Student: The target is a BolA family transcriptional regulator from unclassified Rickettsiales.

Target sequence: MKIKIYHKLKSFFDPSILEVENESELHKGHSQSPNSGNSHFFVKIKSQKLSNVSKVNGQRMIYDVLSEEMSNEIHALRIKILY

Starting nanobody sequence: QVQLVESGGSLVQPGGSLRLSCAASGRTDDLLMVGWFRQAPGKEREFVAAINTLRDTINYADSAKGRFTLSRDNTKNTVYLQMNSLKPDDTAVYYCAASEKVSRRFRPSDADYWGQGTQVTVSS

Here is the predicted structure of the unmutated complex.
């Protein structure tokens, strides 16, 4: 899943900075979290396509690129856009 | 950081209505989920309603559907919970919660910020 997310974001945004981290291990100790091991991700990204849009619209663009994965495989996504 | 301040909790008779407010301050543009949980004495904190701020989609717990309405005033960074047809079973401390993560279902473990809680009591 991490590699799939990275590839999709790299292809769409052509970013100068792209980091994708699996944060599912940080949630393993919580009884309310699914323990799939591939459910919580963090994306840090810097791209010219994001530099002239509002933060909210940039976050929406990232969400939309990953919309298929958000519907069935990603439980939670944390996003950091660098400008 | 983000601060969440709830208000509007009160004593109300069964069948009555009440509107809760959650005012957010600080770095509120980082919040991707905002919603309400509640906790009755001796029970676990349970989901009530939340909004995904990226898609403006709202989800309700089954116990809230048809009776509660979540709304948001973006100009004031405030989320409201309009509660109608209140029942004694709705008696609880209501907590505002927010997260910097977007998720399919908003769980207590997903919340990064919590308010202090506001008491709602429904009794004759």
């Amino acid at each position: 899943m991490k590699i799939k997310i990275y590839h999709k974001l790299k292809s769409f945004f052509d970013p100068s900075i792209l980091e994708v981290e699996n944060e599912s291990e940080l949630h393993k100790g919580h009884s309310q979290s699914p323990n799939s091991g591939n459910s919580h991700f963090f994306v840090k990204i810097k791209s010219q396509k994001l530099s002239n849009v509002s933060k909210v619209n940039g976050q929406r663009m990232i969400y939309d690129v990953l919309s298929e994965e958000m519907s069935n495989e990603i439980h939670a996504l944390r996003i950091k856009i660098l400008y | 950081q983000v601060q969440l301040v709830e208000s509007g909790g009160s004593l109300v008779q069964p069948g009555g209505s009440l509107r809760l407010s959650c005012a957010a301050s600080g770095r509120t543009d980082d919040l991707l989920m905002v919603g309400w949980f509640r906790q009755a004495p001796g029970k676990e904190r349970e989901f009530v309603a939340a909004i995904n701020t990226l898609r403006d989609t709202i989800n309700y717990a089954d116990s809230a559907k048809g009776r509660f309405t979540l709304s948001r005033d973006n100009t004031k960074n405030t989320v409201y919970l309009q509660m109608n047809s209140l029942k004694p079973d709705d008696t609880a401390v209501y907590y505002c919660a927010a997260s910097e993560k977007v998720s399919r279902r908003f769980r207590p473990s997903d919340a990064d910020y919590w308010g202090q809680g506001t008491q709602v009591t429904v009794s004759s």

Tutor: The structures and binding effects here are computed predictions, which only experiments could confirm.

Student: Numbering each chain sequentially, what does the binder swap Val34Leu do?

Tutor: It is predicted to leave binding about the same. Neither valine nor the larger leucine keeps a steady contact with the target from this CDR1 position. The starting sequence remains the template, the best design so far, on which new swaps are made.

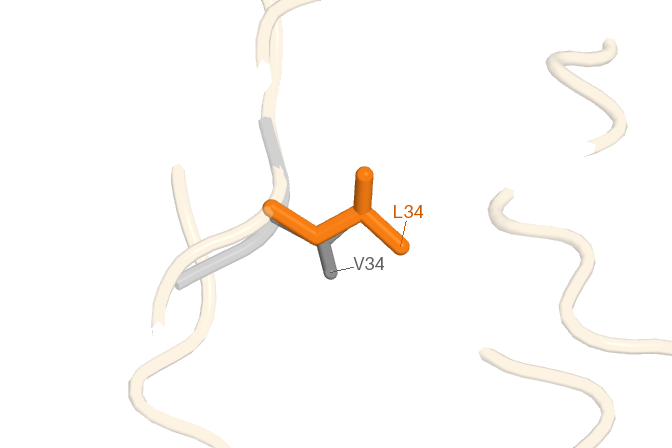
Val34Leu, with the old side chain in gray and the new in orange; target residues, otherwise blue, are too distant to be drawn. The close-ups each come from a single predicted structure, whose polar contacts are dashed; only those that persist from model to model count as bonds in the text.

Student: What about Val102Ala with Ser103His, in CDR3?

Tutor: The pair is predicted to weaken binding. In the template, Val102 rests against the target's Tyr63 and Leu77, sharing a backbone hydrogen bond with the latter, while Ser103 lies against target His75 and Ala76. The new design has no reliable placement. Alanine may fill too little space, or histidine too much.

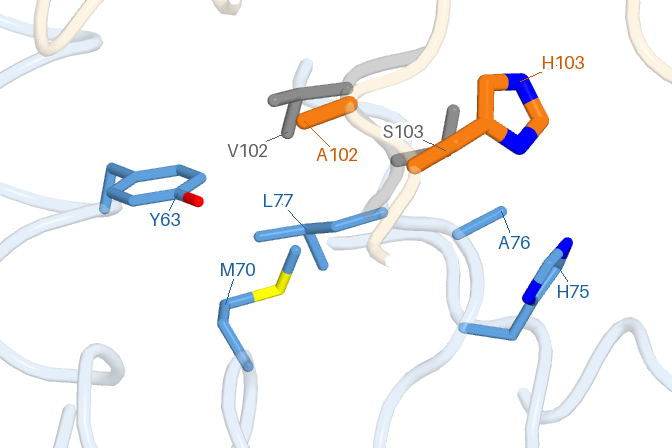
Val102Ala and Ser103His beside target Tyr63, Met70, His75, Ala76 and Leu77.

Student: And Leu54Ile with Arg55Tyr, in CDR2?

Tutor: This design is predicted to weaken binding too. Leu54 normally nestles against Gln59, Arg60 and Tyr63 on a target helix, and Arg55 touches Tyr63 and forms a salt bridge with target Asp64. Tyrosine lacks the charge for that bridge, and isoleucine branches differently from leucine. Either could matter, but the new pose is uncertain.

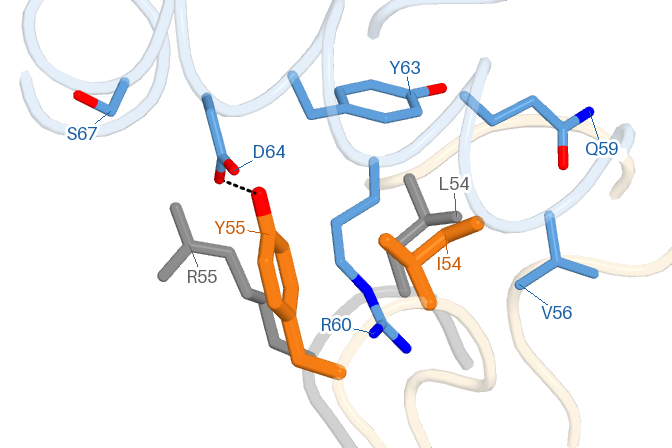
Leu54Ile and Arg55Tyr near target Gln59, Arg60, Tyr63 and Asp64.

Student: How does Val102Gln with Ser103Asp fare?

Tutor: It is predicted to weaken binding greatly. No trustworthy complex emerges, so the explanation is an inference: a polar amide replaces the hydrophobic group against target Tyr63 and Leu77, and a charge arrives beside target Ala76. Both groups are costly to remove from water.

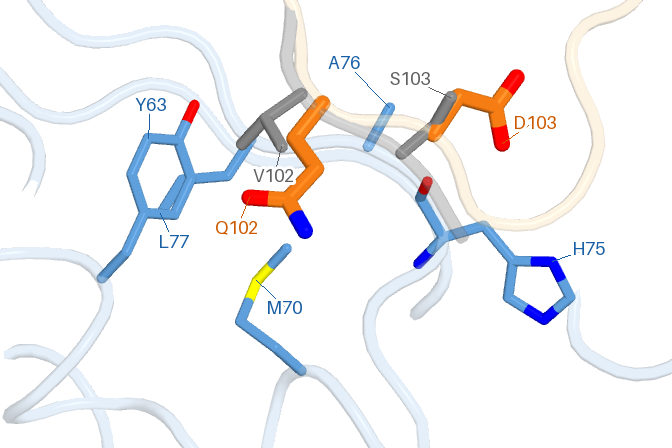
Val102Gln and Ser103Asp with target Tyr63, His75, Ala76 and Leu77.

Student: What if Leu54Gly is combined with Arg107Lys?

Tutor: Much weaker binding is predicted. Glycine removes the side chain that lies on the target helix and makes the loop more flexible. In CDR3, lysine keeps the charge of Arg107, which leans on target His75, but loses its flat end. Without a dependable pose, their shares are unclear.

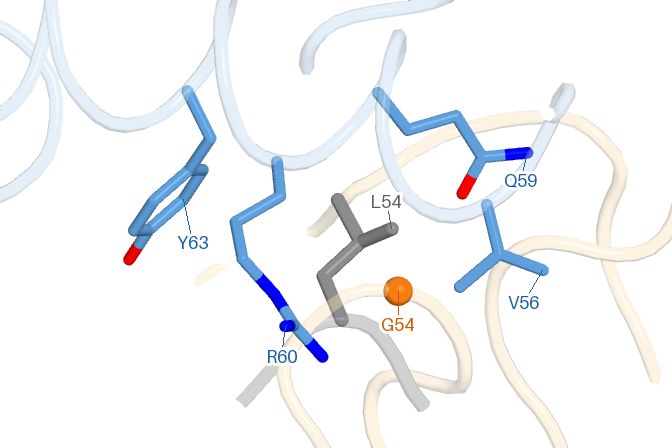
Leu54Gly facing target Val56, Gln59, Arg60 and Tyr63.

Student: What happens with Arg104Pro and Arg107Leu?

Tutor: Together they are predicted to strengthen binding, and this design becomes the template. Arg104 hydrogen-bonds to the target backbone at Met70, Ile74 and His75 and touches Ser71. Proline gives these up and settles against Met70. Leu107 keeps the contact with target His75, while binder Ser103 loses its own. Nonpolar contacts and a stiffer CDR3 may outweigh the lost hydrogen bonds, though this design cannot credit either swap alone.

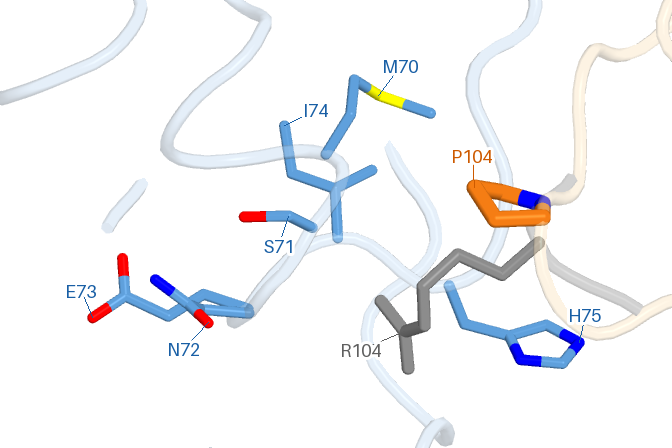
Arg104Pro beside the target stretch from Met70 to His75.

Student: On that template, what does Ser103His do by itself?

Tutor: It is predicted to weaken binding sharply. The small serine sits against target Ala76, and with histidine the binder can no longer be placed reliably. The ring probably lacks room where CDR3 runs close to the target strand.

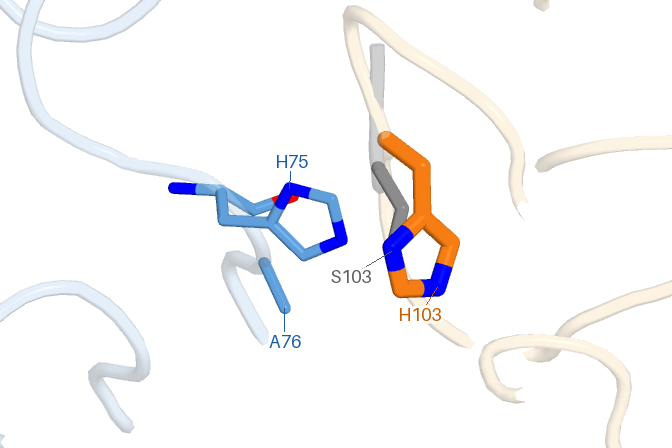
Ser103His next to target His75 and Ala76.

Student: And Val102Tyr?

Tutor: That swap is also predicted to weaken binding greatly. In this template, valine fits among target Tyr63, Met70 and Leu77. The tyrosine design gives no clear pose, but its bulk may overfill the site and disturb the backbone hydrogen bond to Leu77.

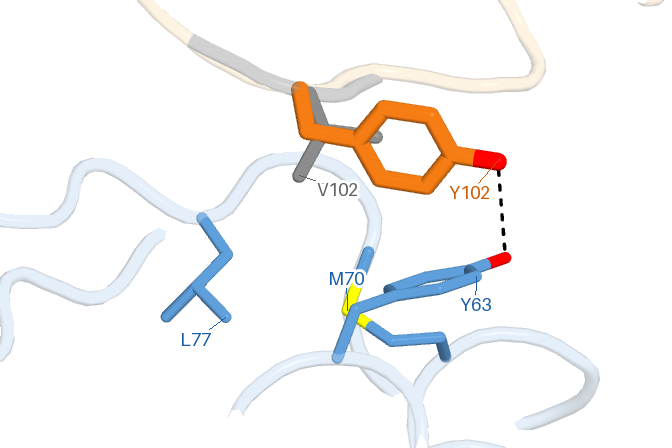
Val102Tyr among target Tyr63, Met70 and Leu77.

Student: What does Asp30Phe do in CDR1?

Tutor: It is predicted to weaken binding. Aspartate forms a salt bridge with target Lys55, whereas phenylalanine only lies against that lysine. Binder Arg105 gains a hydrogen bond to the backbone of target Ser71, but this apparently does not repay the lost charge pairing.

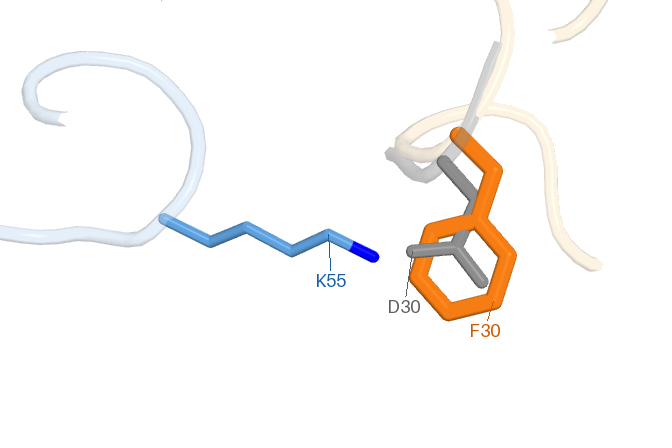
Asp30Phe beside target Lys55.

Student: How about Thr57Ser in CDR2?

Tutor: This swap is predicted to strengthen binding, so it joins the template. Neither residue steadily touches the target, but other contacts shift. Target Arg60 gains a salt bridge with binder Asp56, and a backbone hydrogen bond with Thr53 in place of one with Leu54. Binder Arg105 also bonds to the backbone of target Ser71. Removing a methyl group may help indirectly, by letting CDR2 settle differently.

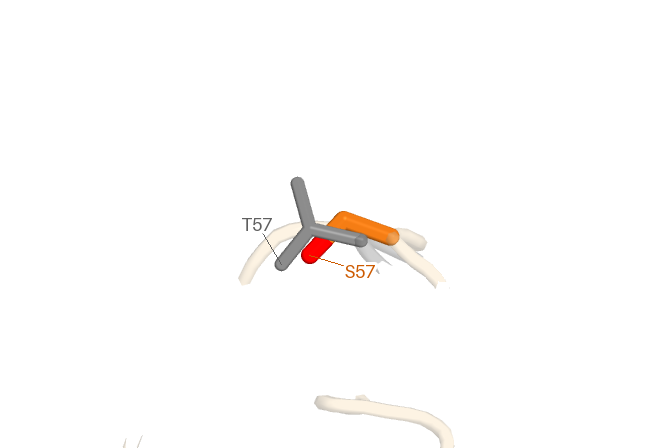
Thr57Ser, with no target residue near enough to be drawn.

Student: What comes of Leu54Thr?

Tutor: Binding is predicted to weaken greatly. Leucine spans target Gln59, Arg60 and Tyr63, and the shorter, more polar threonine probably cannot cover that surface. Its own contacts are too uncertain to describe.

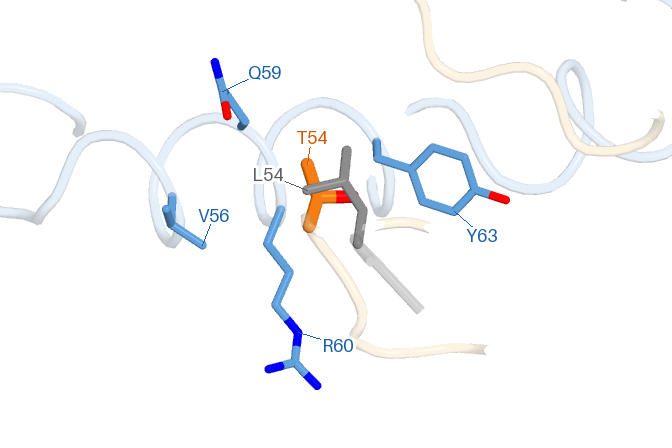
Leu54Thr opposite target Val56, Gln59, Arg60 and Tyr63.

Student: And Ser103Asn?

Tutor: It is predicted to weaken binding substantially. Where serine rests on target Ala76, asparagine only grazes His75 and Ala76. Elsewhere, binder Asn52 loses its hydrogen bond to target Tyr63, the CDR2 contacts around target Arg60 are reshuffled, and Val102 gains contact with target Met70. Even this modest enlargement may shift how the binder sits.

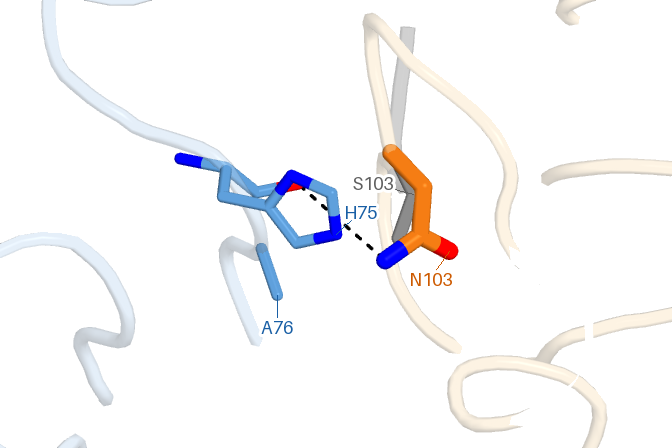
Ser103Asn alongside target His75 and Ala76.

Student: What about Leu32Tyr together with Ile58Thr?

Tutor: The prediction is much weaker binding. Leu32 in CDR1 just brushes target Gln59, and Ile58 in CDR2 has no lasting target contact. The new design has no reliable pose, and those sparse contacts do not explain why.

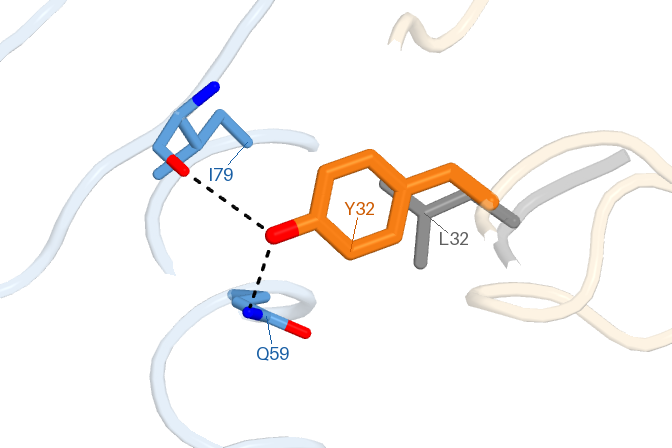
Leu32Tyr near target Gln59 and Ile79.

Student: What does Thr53Val do?

Tutor: It is predicted to strengthen binding and is carried into the template. Valine replaces a hydroxyl with a methyl group in CDR2, keeping a similar shape and the backbone hydrogen bond to target Arg60. Binder Asn52 loses its hydrogen bond to target Tyr63, so the contacts do not account for the gain.

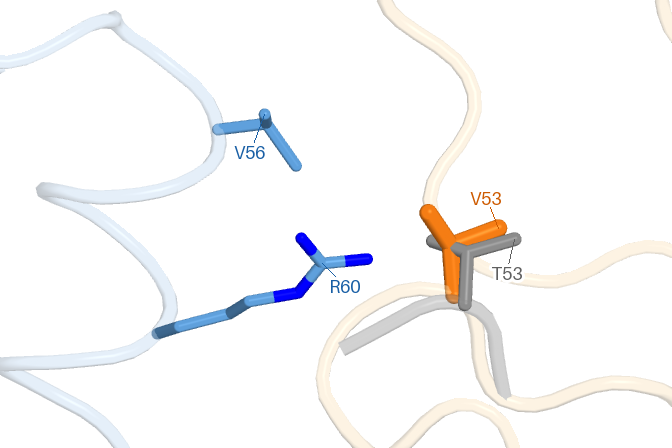
Thr53Val close to target Val56 and Arg60.

Student: How does Leu54Trp fare?

Tutor: Tryptophan is predicted to weaken binding severely. Leucine here lies against target Gln59, Arg60 and Tyr63 and makes a backbone hydrogen bond to Arg60. No dependable pose accommodates the double ring. Taken with threonine, this suggests a site that needs a particular size and shape.

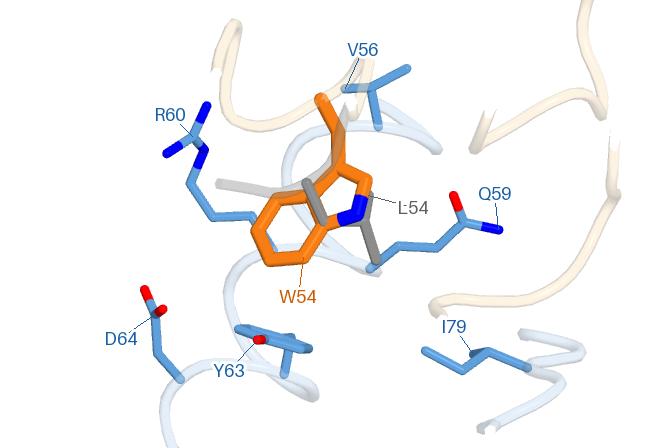
Leu54Trp with target Gln59, Arg60, Tyr63, Asp64 and Ile79.

Student: What if Val53Thr and Pro104Arg restore two starting residues?

Tutor: That is predicted to weaken binding greatly. Position 53 keeps its backbone bond to target Arg60. Arg104 recovers hydrogen bonds to the target backbone at Met70 and His75 and touches Ser71, while Ser103 again rests on His75. More hydrogen bonds therefore need not mean a better design. Undoing Thr53Val presumably explains part of the drop, and its size hints that proline matters too.

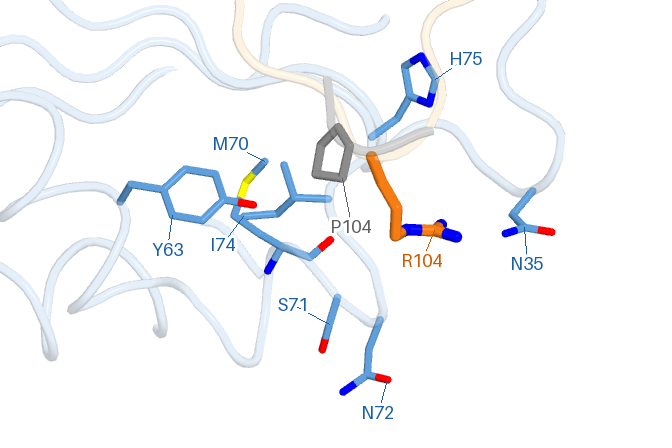
Pro104Arg near target Met70, Ser71, Ile74 and His75.

Student: And Lys101Ser with Ser103Gln, in CDR3?

Tutor: These swaps are predicted to weaken binding by a wide margin. Lys101 lies along target Ala76 and Arg78, while serine reaches only Arg78. Gln103 does touch Ala76, which Ser103 only skims in this template. Binder Pro104 also gains contact with target His75, and Asp110 a hydrogen bond to target His40. Losing lysine's long chain or accommodating glutamine may cost more than these additions return.

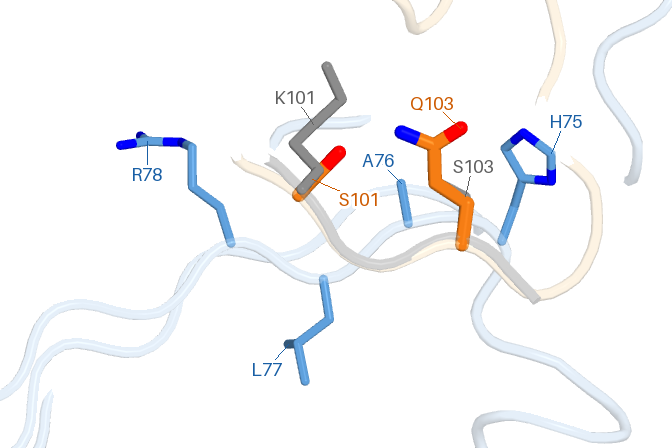
Lys101Ser and Ser103Gln along target His75, Ala76, Leu77 and Arg78.

Student: What about Val53Tyr with Leu54Gly?

Tutor: This design is predicted to weaken binding greatly. Both template residues make backbone hydrogen bonds to target Arg60, and leucine covers the helix. The new pose is unresolved. Losing leucine is a plausible cause, given the other swaps there, but tyrosine's bulk may contribute.

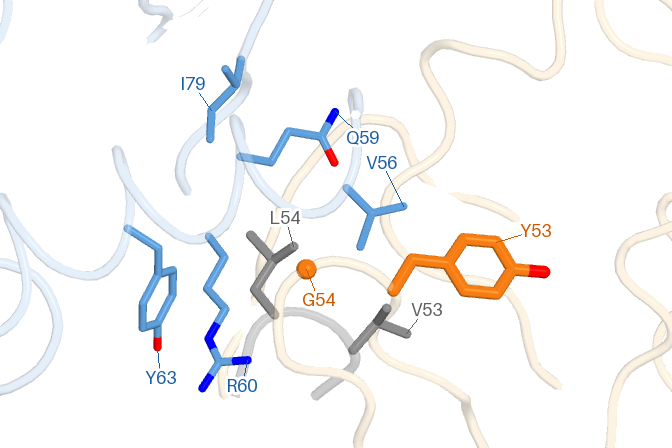
Val53Tyr and Leu54Gly facing target Val56, Gln59, Arg60 and Tyr63.

Student: Which design is best overall?

Tutor: The template carrying Thr53Val, Thr57Ser, Arg104Pro and Arg107Leu. It is predicted to bind much more strongly than the start, with a confidently modelled interface.

Its sequence: QVQLVESGGSLVQPGGSLRLSCAASGRTDDLLMVGWFRQAPGKEREFVAAINVLRDSINYADSAKGRFTLSRDNTKNTVYLQMNSLKPDDTAVYYCAASEKVSPRFLPSDADYWGQGTQVTVSS

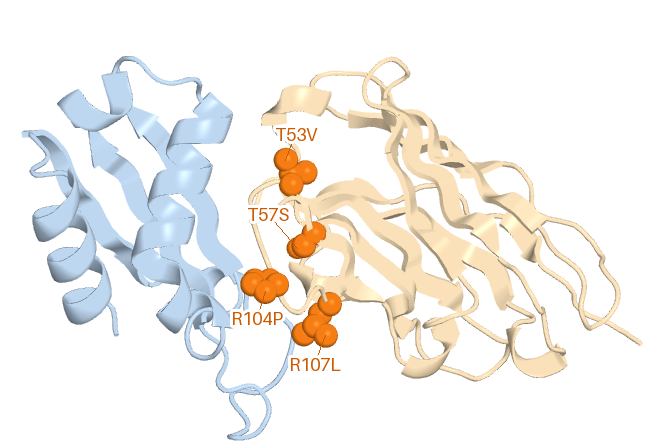
The whole final complex, with the target pale blue, the binder pale orange and side chains that differ from the start as orange spheres.

Student: So what does this target want from a binder?

Tutor: The predictions favor medium-sized hydrophobic side chains at two binder positions: leucine at 54, against target Gln59, Arg60 and Tyr63, and valine at 102, against Tyr63 and Leu77 with a backbone bond to that strand. Nearby, they favor a small serine at 103, and Pro104 with Leu107 against target Met70 and His75. Val53 and Ser57 appear to help indirectly.

Around these, the favored design pairs binder Asp30, Arg55 and Asp56 with the opposite charges of target Lys55, Asp64 and Arg60. It also keeps Lys101 along target Ala76 and Arg78, and Asp110 hydrogen-bonded to target His75, though among these charged residues only Asp30 is swapped alone. The predictions argue against shrinking or enlarging Leu54, putting a bulky ring at 102, enlarging Ser103, or trading the Asp30 salt bridge for a hydrophobic contact.